# Editing a minibinder against a HicB-like antitoxin

The target is a bacterial protein containing a HicB-like antitoxin domain.

Target sequence: MPTRYRYTIEIIPEEDGIGYYAVVPSLPGCFSQGKTIEEAKKNIKEAIALHIKSLKKAGEPIPSESAEAYKTVIEVAA

Starting binder sequence: SRIEKIKKVKSYLEKRPAMLPSVELVVENEIKNGKEPKSEEEYLEVFLKVARKYPKKGSLPEEVERLVDEVN

Here is the predicted structure of the unmutated complex.
């Protein structure tokens, strides 16, 4: 049975306002880019799969995430 | 020099093979809109150009971020 892995990803607009990049906080060095959020999601999924295969080949532990976390935005006047 | 900084990035990536697929995917996506690199140095330059667009706070290993800034 293939193992299913779950990771939180962050998709962030590029500073120039053209396109997005995605990172995986639990997998240092795993990232992707896309012109749209959906493309960035597709590319990061592929990058994660290959990253995990590389870790397995090297005999390194595969990081896992704990229970669901959340992120939010808070506005502050200063 | 610029060539020496690019060699440092190459050496860093070779020590972290799990990072290579992400680098390759980013470069492949970028060259769809441009000319294919003709050398390893050009390839790494494409990656570094794209990497400048990542957020400043920890999107890449800190050592790579420093080298990206120095090359550009």
């Amino acid at each position: 049975m293939p193992t299913r892995y779950r990771y939180t990803i962050e998709i962030i607009p590029e500073e120039d306002g053209i396109g997005y990049y995605a990172v995986v906080p639990s997998l240092p060095g795993c990232f992707s880019q896309g012109k749209t959020i959906e493309e960035a999601k597709k590319n990061i999924k592929e990058a994660i799969a290959l990253h995990i295969k590389s870790l397995k080949k090297a005999g390194e532990p595969i990081p896992s995430e704990s229970a669901e976390a959340y992120k939010t935005v808070i506005e502050v006047a200063a | 020099s610029r060539i020496e900084k690019i060699k440092k990035v190459k050496s860093y990536l070779e020590k972290r093979p799990a990072m290579l697929p992400s680098v390759e995917l980013v470069v492949e996506n970028e060259i769809k809109n441009g000319k294919e690199p003709k050398s390893e140095e050009e390839y790494l330059e494409v990656f570094l150009k794209v990497a400048r667009k990542y957020p400043k706070k920890g999107s890449l290993p800190e050592e790579v971020e420093r080298l990206v800034d120095e090359v550009n």

Every structure and every change in binding described here is a computed prediction, not a measurement.

## Step 1: K53F

What happens to predicted affinity when K53F is introduced into the starting binder?

Prediction: Affinity falls. Binder K53, in helix 3, rests against target E14. With phenylalanine there, the binder cannot be placed reliably on the target. An aromatic ring is probably a poor substitute for a flexible, positive side chain beside this acidic residue. The starting design stays.

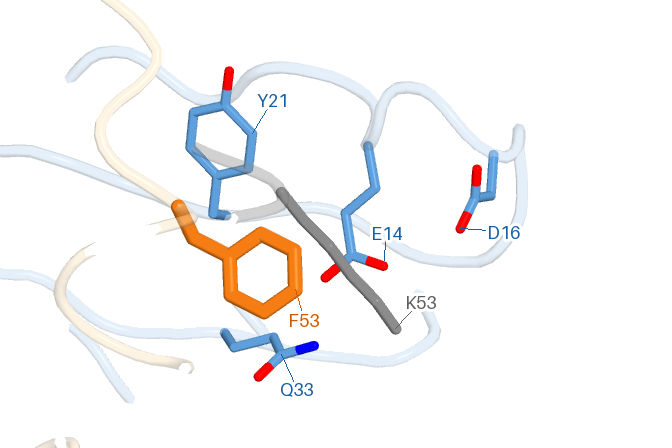
K53F overlaid on the earlier pose, with the old side chain gray, the new one orange, and target E14, D16, Y21 and Q33 blue. Each close-up shows one of several predicted models, with close polar atoms joined by dashes; the text goes by what most predictions agree on, which may be fewer bonds.

## Step 2: A18V, E30I and Y54F

Do A18V, E30I and Y54F together help or harm modelled binding?

Prediction: They harm it. In helix 2, binder A18 makes backbone hydrogen bonds to target H51 and S54, while binder E30 has no steady partner. In helix 3, binder Y54 touches target Y21. The variant has no dependable pose, so contacts cannot show which edit is responsible. All are dropped.

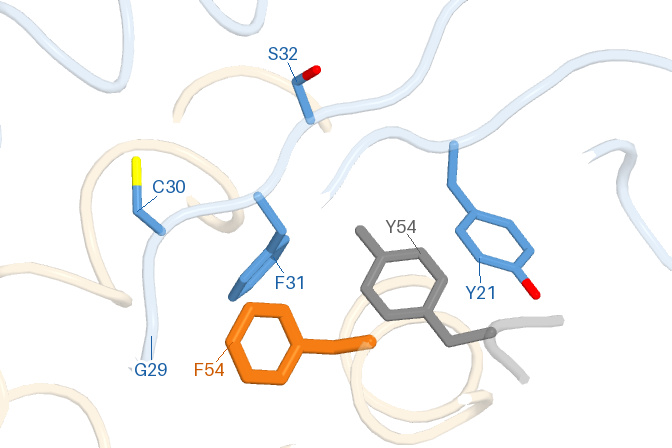
Y54F overlaid on the earlier pose, near target Y21, F31 and S32.

## Step 3: L25H, Y54F and P55V

Are L25H, Y54F and P55V expected to make this a weaker binder?

Prediction: No, a much stronger one. In helix 2, binder L25 lay against target E46 and A47. The histidine hydrogen bonds to E46 and also touches target N43 and L50. Binder F54 reaches target F31 as well as Y21, an aromatic setting that plausibly suits a nonpolar ring. Neighboring position 55 makes no lasting contact before or after.

The pose also shifts. Binder P17 meets target A58 and E60, and binder V23 meets target F31, while binder M19 and F47 lose their contacts. This step alone cannot divide the credit. All three edits enter the best design so far.

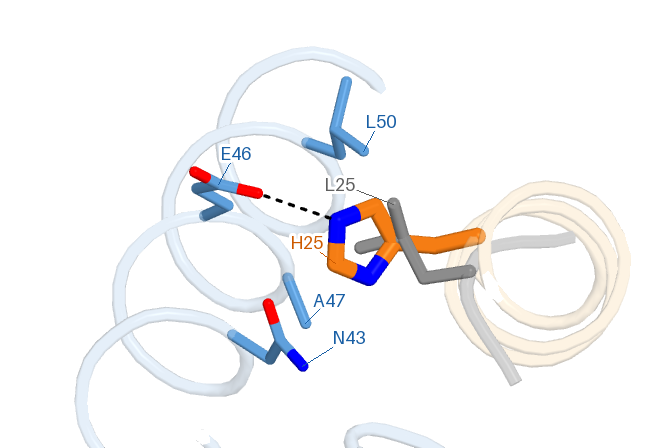
L25H beside target N43, E46, A47 and L50.

## Step 4: A18Q, V23L and H25R

How does predicted affinity respond to A18Q, V23L and H25R?

Prediction: It falls sharply. Along helix 2, binder Q18 keeps the backbone hydrogen bond to target H51 but loses the one to S54. Binder L23 still touches target F31. Binder R25 forms a salt bridge with target E46 but gives up the histidine's packing, and binder K53 loses a hydrogen bond to target Q33. A new salt bridge does not guarantee a better design, and the edits are discarded.

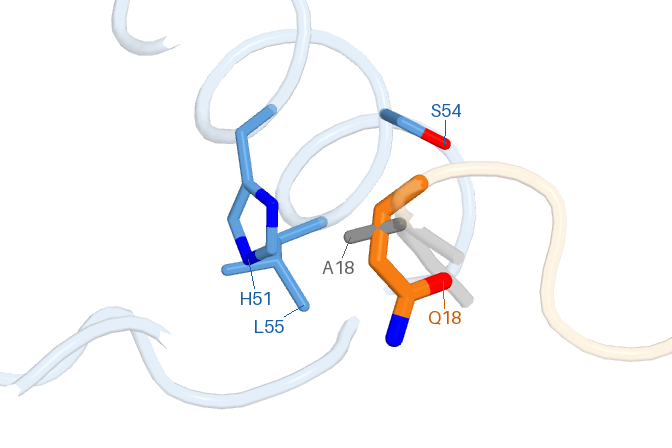
A18Q beside target H51, S54 and L55.

## Step 5: A18F, E30Q and F54L

Put plainly, do A18F, E30Q and F54L help or harm computed binding?

Prediction: They harm it greatly. In the best design so far, binder A18 sits against target H51 and L55, binder E30 hydrogen bonds to target Q33, and binder F54 lies on target Y21 and F31. No trustworthy pose emerges afterward. Crowding at 18 or losing the ring at 54 could contribute. None of the edits is kept.

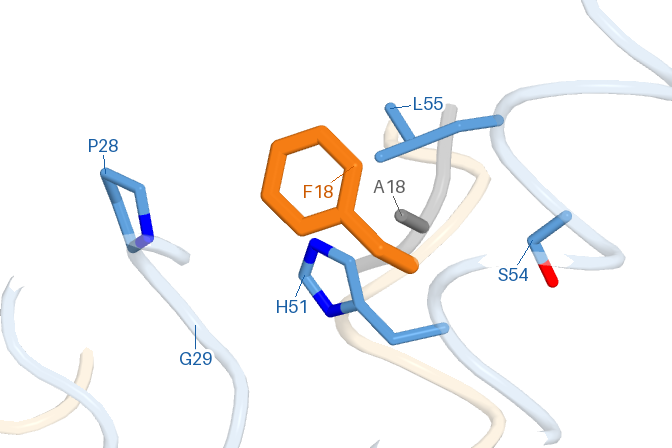
A18F with target P28, G29, H51, S54 and L55.

## Step 6: K57W

Does K57W weaken the binder's predicted hold on the target?

Prediction: Yes, by a wide margin. Binder K57, in helix 3, forms a salt bridge with target E14 and leans on target Y21. Tryptophan removes the charge and adds bulk, either of which might explain why the variant's placement becomes uncertain. Lysine stays.

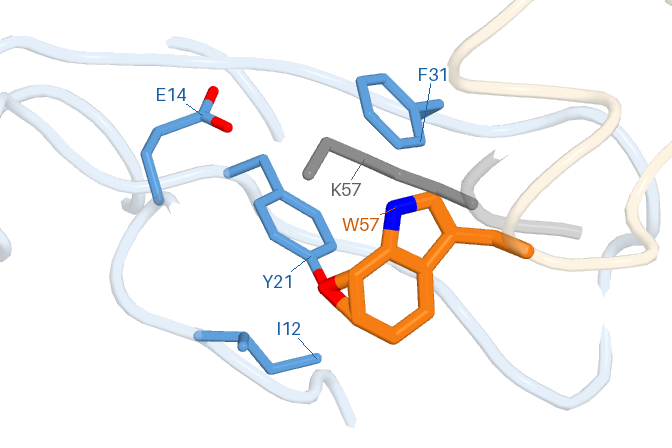
K57W with target I12, E14, Y21 and F31.

## Step 7: A18N, P21I and K53H

What happens to modelled affinity with A18N, P21I and K53H?

Prediction: Affinity falls. Binder N18 still touches target H51 but lacks alanine's backbone hydrogen bonds. Binder I21, in helix 2, meets target L50 as proline did. Binder H53 hydrogen bonds to target E14 and Q33, without lysine's salt bridge. The loss at 18 is a plausible cause, though it is not isolated. The set is dropped.

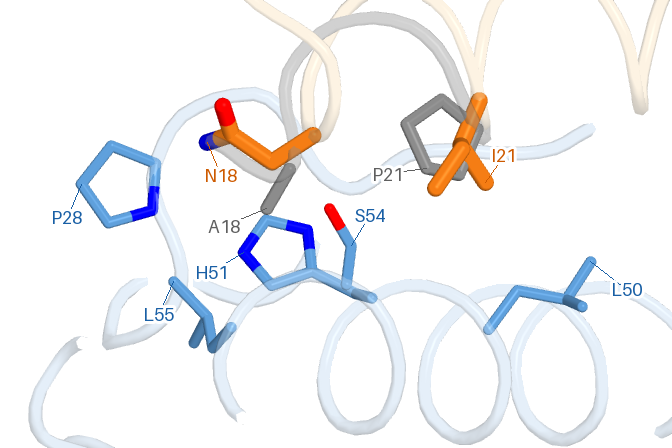
A18N and P21I near target L50, H51, S54 and L55.

## Step 8: V23D, V26R and K57M

Are V23D, V26R and K57M expected to help or harm binding?

Prediction: They harm it severely. Both binder valines, in helix 2, cover target F31, and V26 also touches target S32 and Q33. The edits put charges by that nonpolar ring and remove the charge that binder K57 offers target E14. Either could be costly, but no reliable pose is available to check. The edits are discarded.

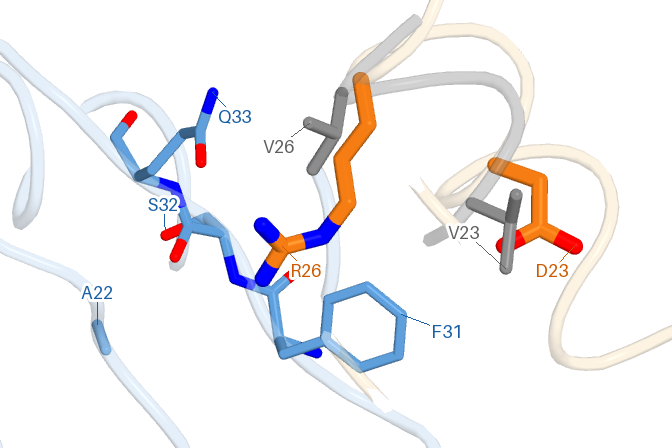
V26R and V23D overlaid on the earlier pose, near target F31, S32 and Q33.

## Step 9: F54Y

Does F54Y make this a weaker binder in the prediction?

Prediction: Yes, much weaker. Binder Y54 keeps the contacts with target Y21 and F31 and adds a hydrogen bond to target Q33, while binder P17 leaves target A58. These contacts do not readily explain so large a loss, though partly burying the hydroxyl may be costly. F54 stays, and this reversal suggests it mattered in step 3.

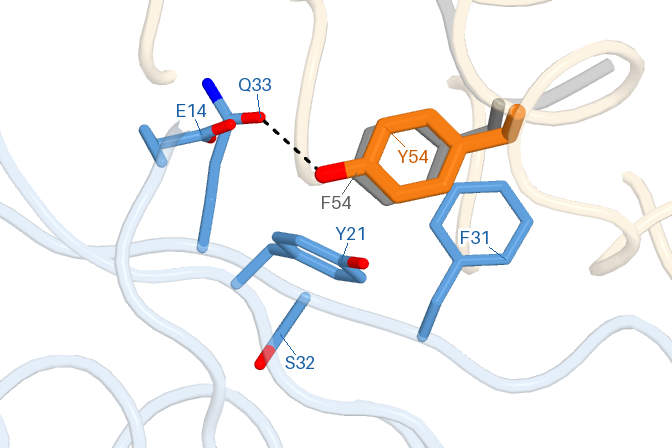
F54Y among target E14, Y21, F31, S32 and Q33.

## Step 10: A18L, P21G and E30I

Where does computed affinity go with A18L, P21G and E30I?

Prediction: It goes down. Binder L18 lies against target H51, S54 and L55 but loses the backbone hydrogen bonds. Binder G21 gives up target L50, and binder I30 only grazes target Q33, where glutamate made a hydrogen bond. Each helix 2 edit removes an interaction, so the cost may be shared. None carries forward.

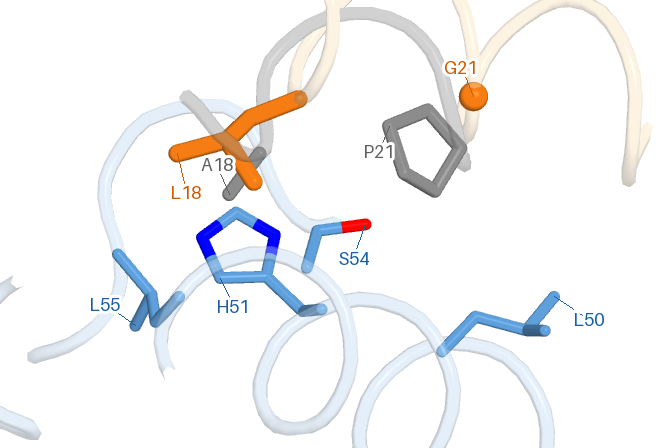
A18L and P21G beside target L50, H51, S54 and L55.

## Step 11: P17V, S22L and L60R

Do P17V, S22L and L60R help or harm predicted binding?

Prediction: They do great harm. In helix 2, binder P17 touches target A58 and E60, and binder S22 hydrogen bonds to the backbone of target G29 and F31. Binder L60, in a loop, also touches F31. A leucine side chain cannot make serine's bonds, and arginine brings charge toward a nonpolar ring. With the new pose uncertain, these remain possible explanations. The set is dropped.

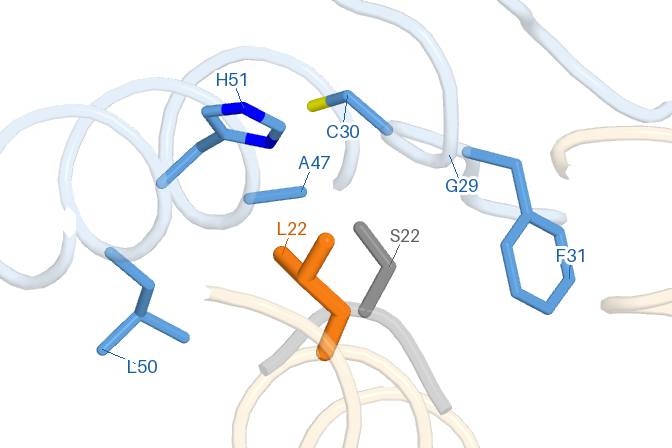
S22L with target G29, C30, F31, A47, L50 and H51.

## Step 12: K53R

Is K53R expected to weaken binding?

Prediction: No, binding is about unchanged. Binder R53 keeps the hydrogen bond to target Q33 but not the salt bridge with target E14. That bridge may be dispensable when a long, positive side chain still reaches Q33. With no clear gain, lysine stays.

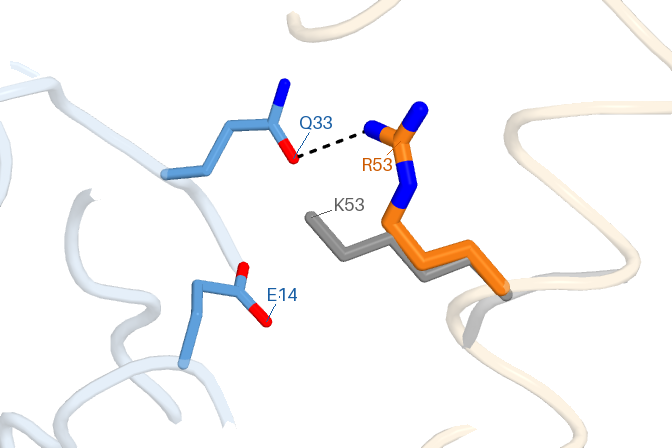
K53R beside target E14 and Q33.

## Step 13: S59M

What happens to predicted affinity when S59M is introduced?

Prediction: Affinity rises. Binder S59, in the loop after helix 3, touches target F31. Methionine keeps that contact and extends to target V23. Its longer, nonpolar side chain probably covers this hydrophobic patch on the target's strands more fully. S59M joins the best design so far.

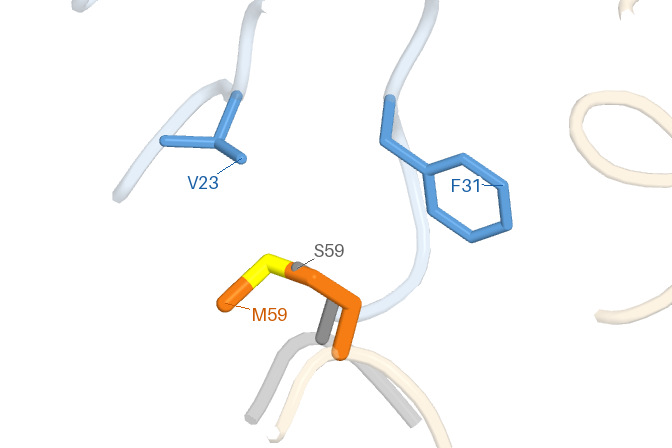
S59M beside target V23 and F31.

## Step 14: V9I, P21I and D69E

Put plainly, do V9I, P21I and D69E help or harm modelled binding?

Prediction: They harm it. Binder positions 9, in helix 1, and 69, in helix 4, have no steady target partner either way, and binder I21 keeps proline's contact with target L50. Elsewhere, binder P17 leaves target A58 and E60, and binder H25 loses its packing against target E46. The contacts point to no single cause, and the edits are dropped.

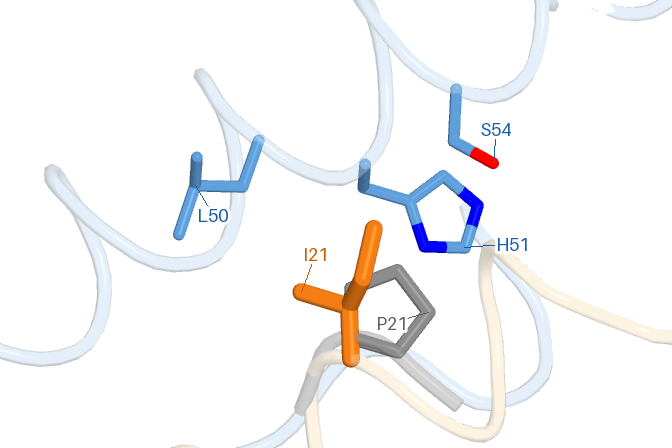
P21I beside target L50, H51 and S54.

## Step 15: P21I, H25L and N29D

Are P21I, H25L and N29D predicted to make this a weaker binder?

Prediction: No, a stronger one. Binder I21 again meets target L50. The restored binder L25 gives up histidine's hydrogen bond and lies along target E46, A47 and L50, perhaps forming a better nonpolar face with I21. Farther along helix 2, binder N29 hydrogen bonded to target N43, whereas D29 bonds to target Q33, despite lying near the like charge of target E39.

Binder P17 loses its contacts here too, so they appear dispensable. No edit can be credited alone, and all three enter the best design so far.

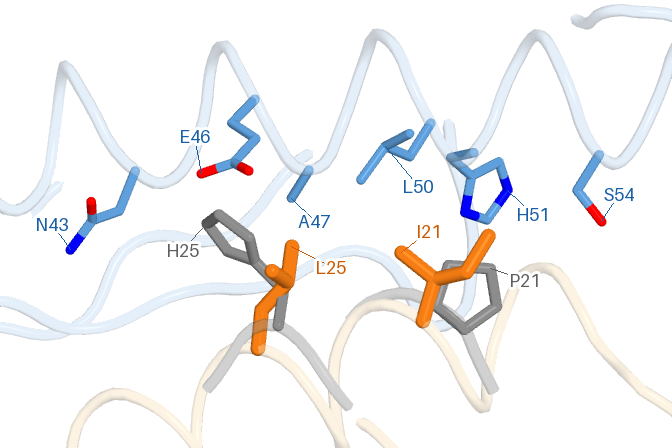
H25L and P21I along target N43, E46, A47 and L50.

## Step 16: K53E

How does computed affinity change with K53E?

Prediction: It drops steeply. Binder K53 forms a salt bridge with target E14 and a hydrogen bond to target Q33, while glutamate holds no steady contact. Since arginine was tolerated here, the likely causes are repulsion from E14 and loss of the bond to Q33. Lysine stays.

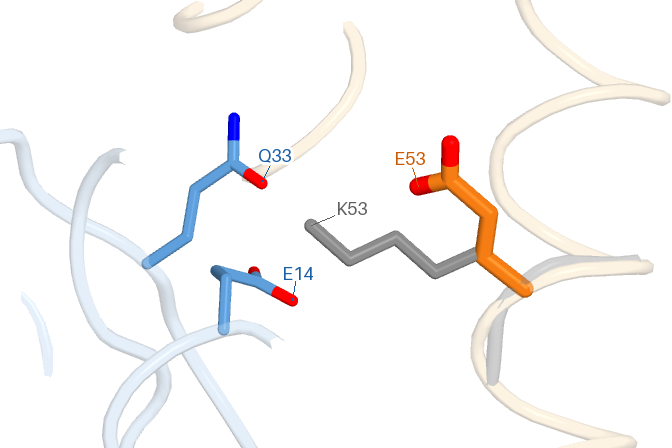
K53E beside target E14 and Q33.

## Step 17: K57E

Does K57E help or harm predicted binding?

Prediction: It harms it greatly. Binder K57 pairs with target E14 and rests on target Y21, and reversing its charge leaves no convincing pose. Together with K57W, this suggests that the site needs a positive side chain. The edit is discarded.

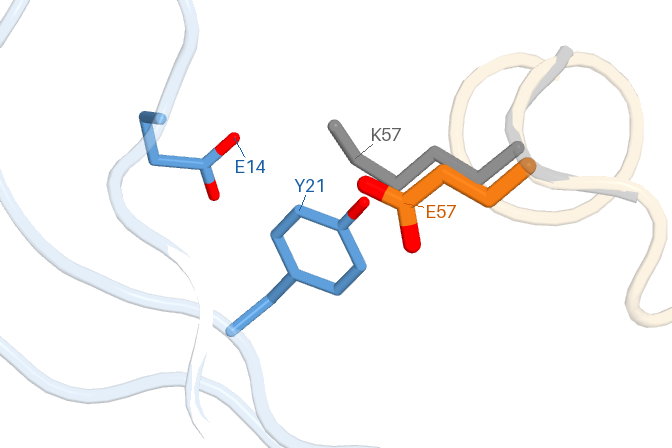
K57E overlaid on the earlier pose, beside target E14 and Y21.

## The resulting design

The overall best design comes from step 15 and is predicted to bind far better than the start, with a confidently modelled interface. It carries P21I, N29D, Y54F, P55V and S59M, with position 25 back at leucine.

Final sequence: SRIEKIKKVKSYLEKRPAMLISVELVVEDEIKNGKEPKSEEEYLEVFLKVARKFVKKGMLPEEVERLVDEVN

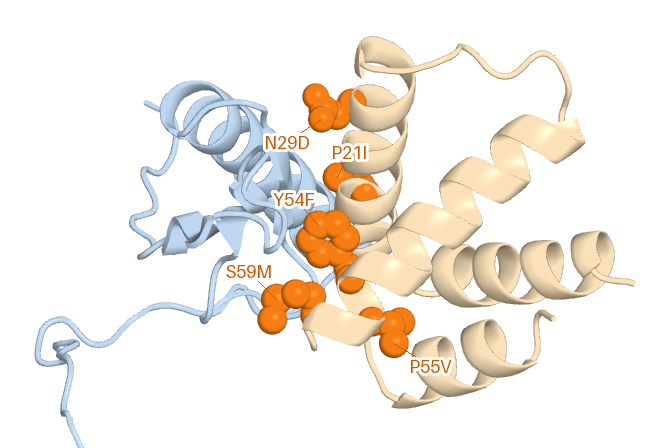
The final complex, with the target pale blue, the binder pale orange, and side chains that differ from the start as orange spheres.

## What this target wants from a binder

The predictions favor nonpolar cover over target Y21, V23 and F31. Single edits support phenylalanine over tyrosine at binder position 54 and methionine over serine at 59. Binder V23, V26 and L60 complete this cover, and the combinations that put charges there fare much worse.

They also favor positive side chains facing target E14: lysine at binder position 57, and lysine or arginine at 53. Glutamate at either position, tryptophan at 57 and phenylalanine at 53 each weaken predicted binding.

Along binder helix 2, the favored design keeps a small A18, with backbone hydrogen bonds to target H51 and S54, and a small, polar S22, bonded to the target backbone. Binder I21 and L25 supply nonpolar contact with target L50, while binder D29 and E30 hydrogen bond to target Q33. These preferences are less certain because they come from combined edits. Still, every variant that enlarges position 18 or 22 fares worse, so the predictions favor avoiding bulk at both.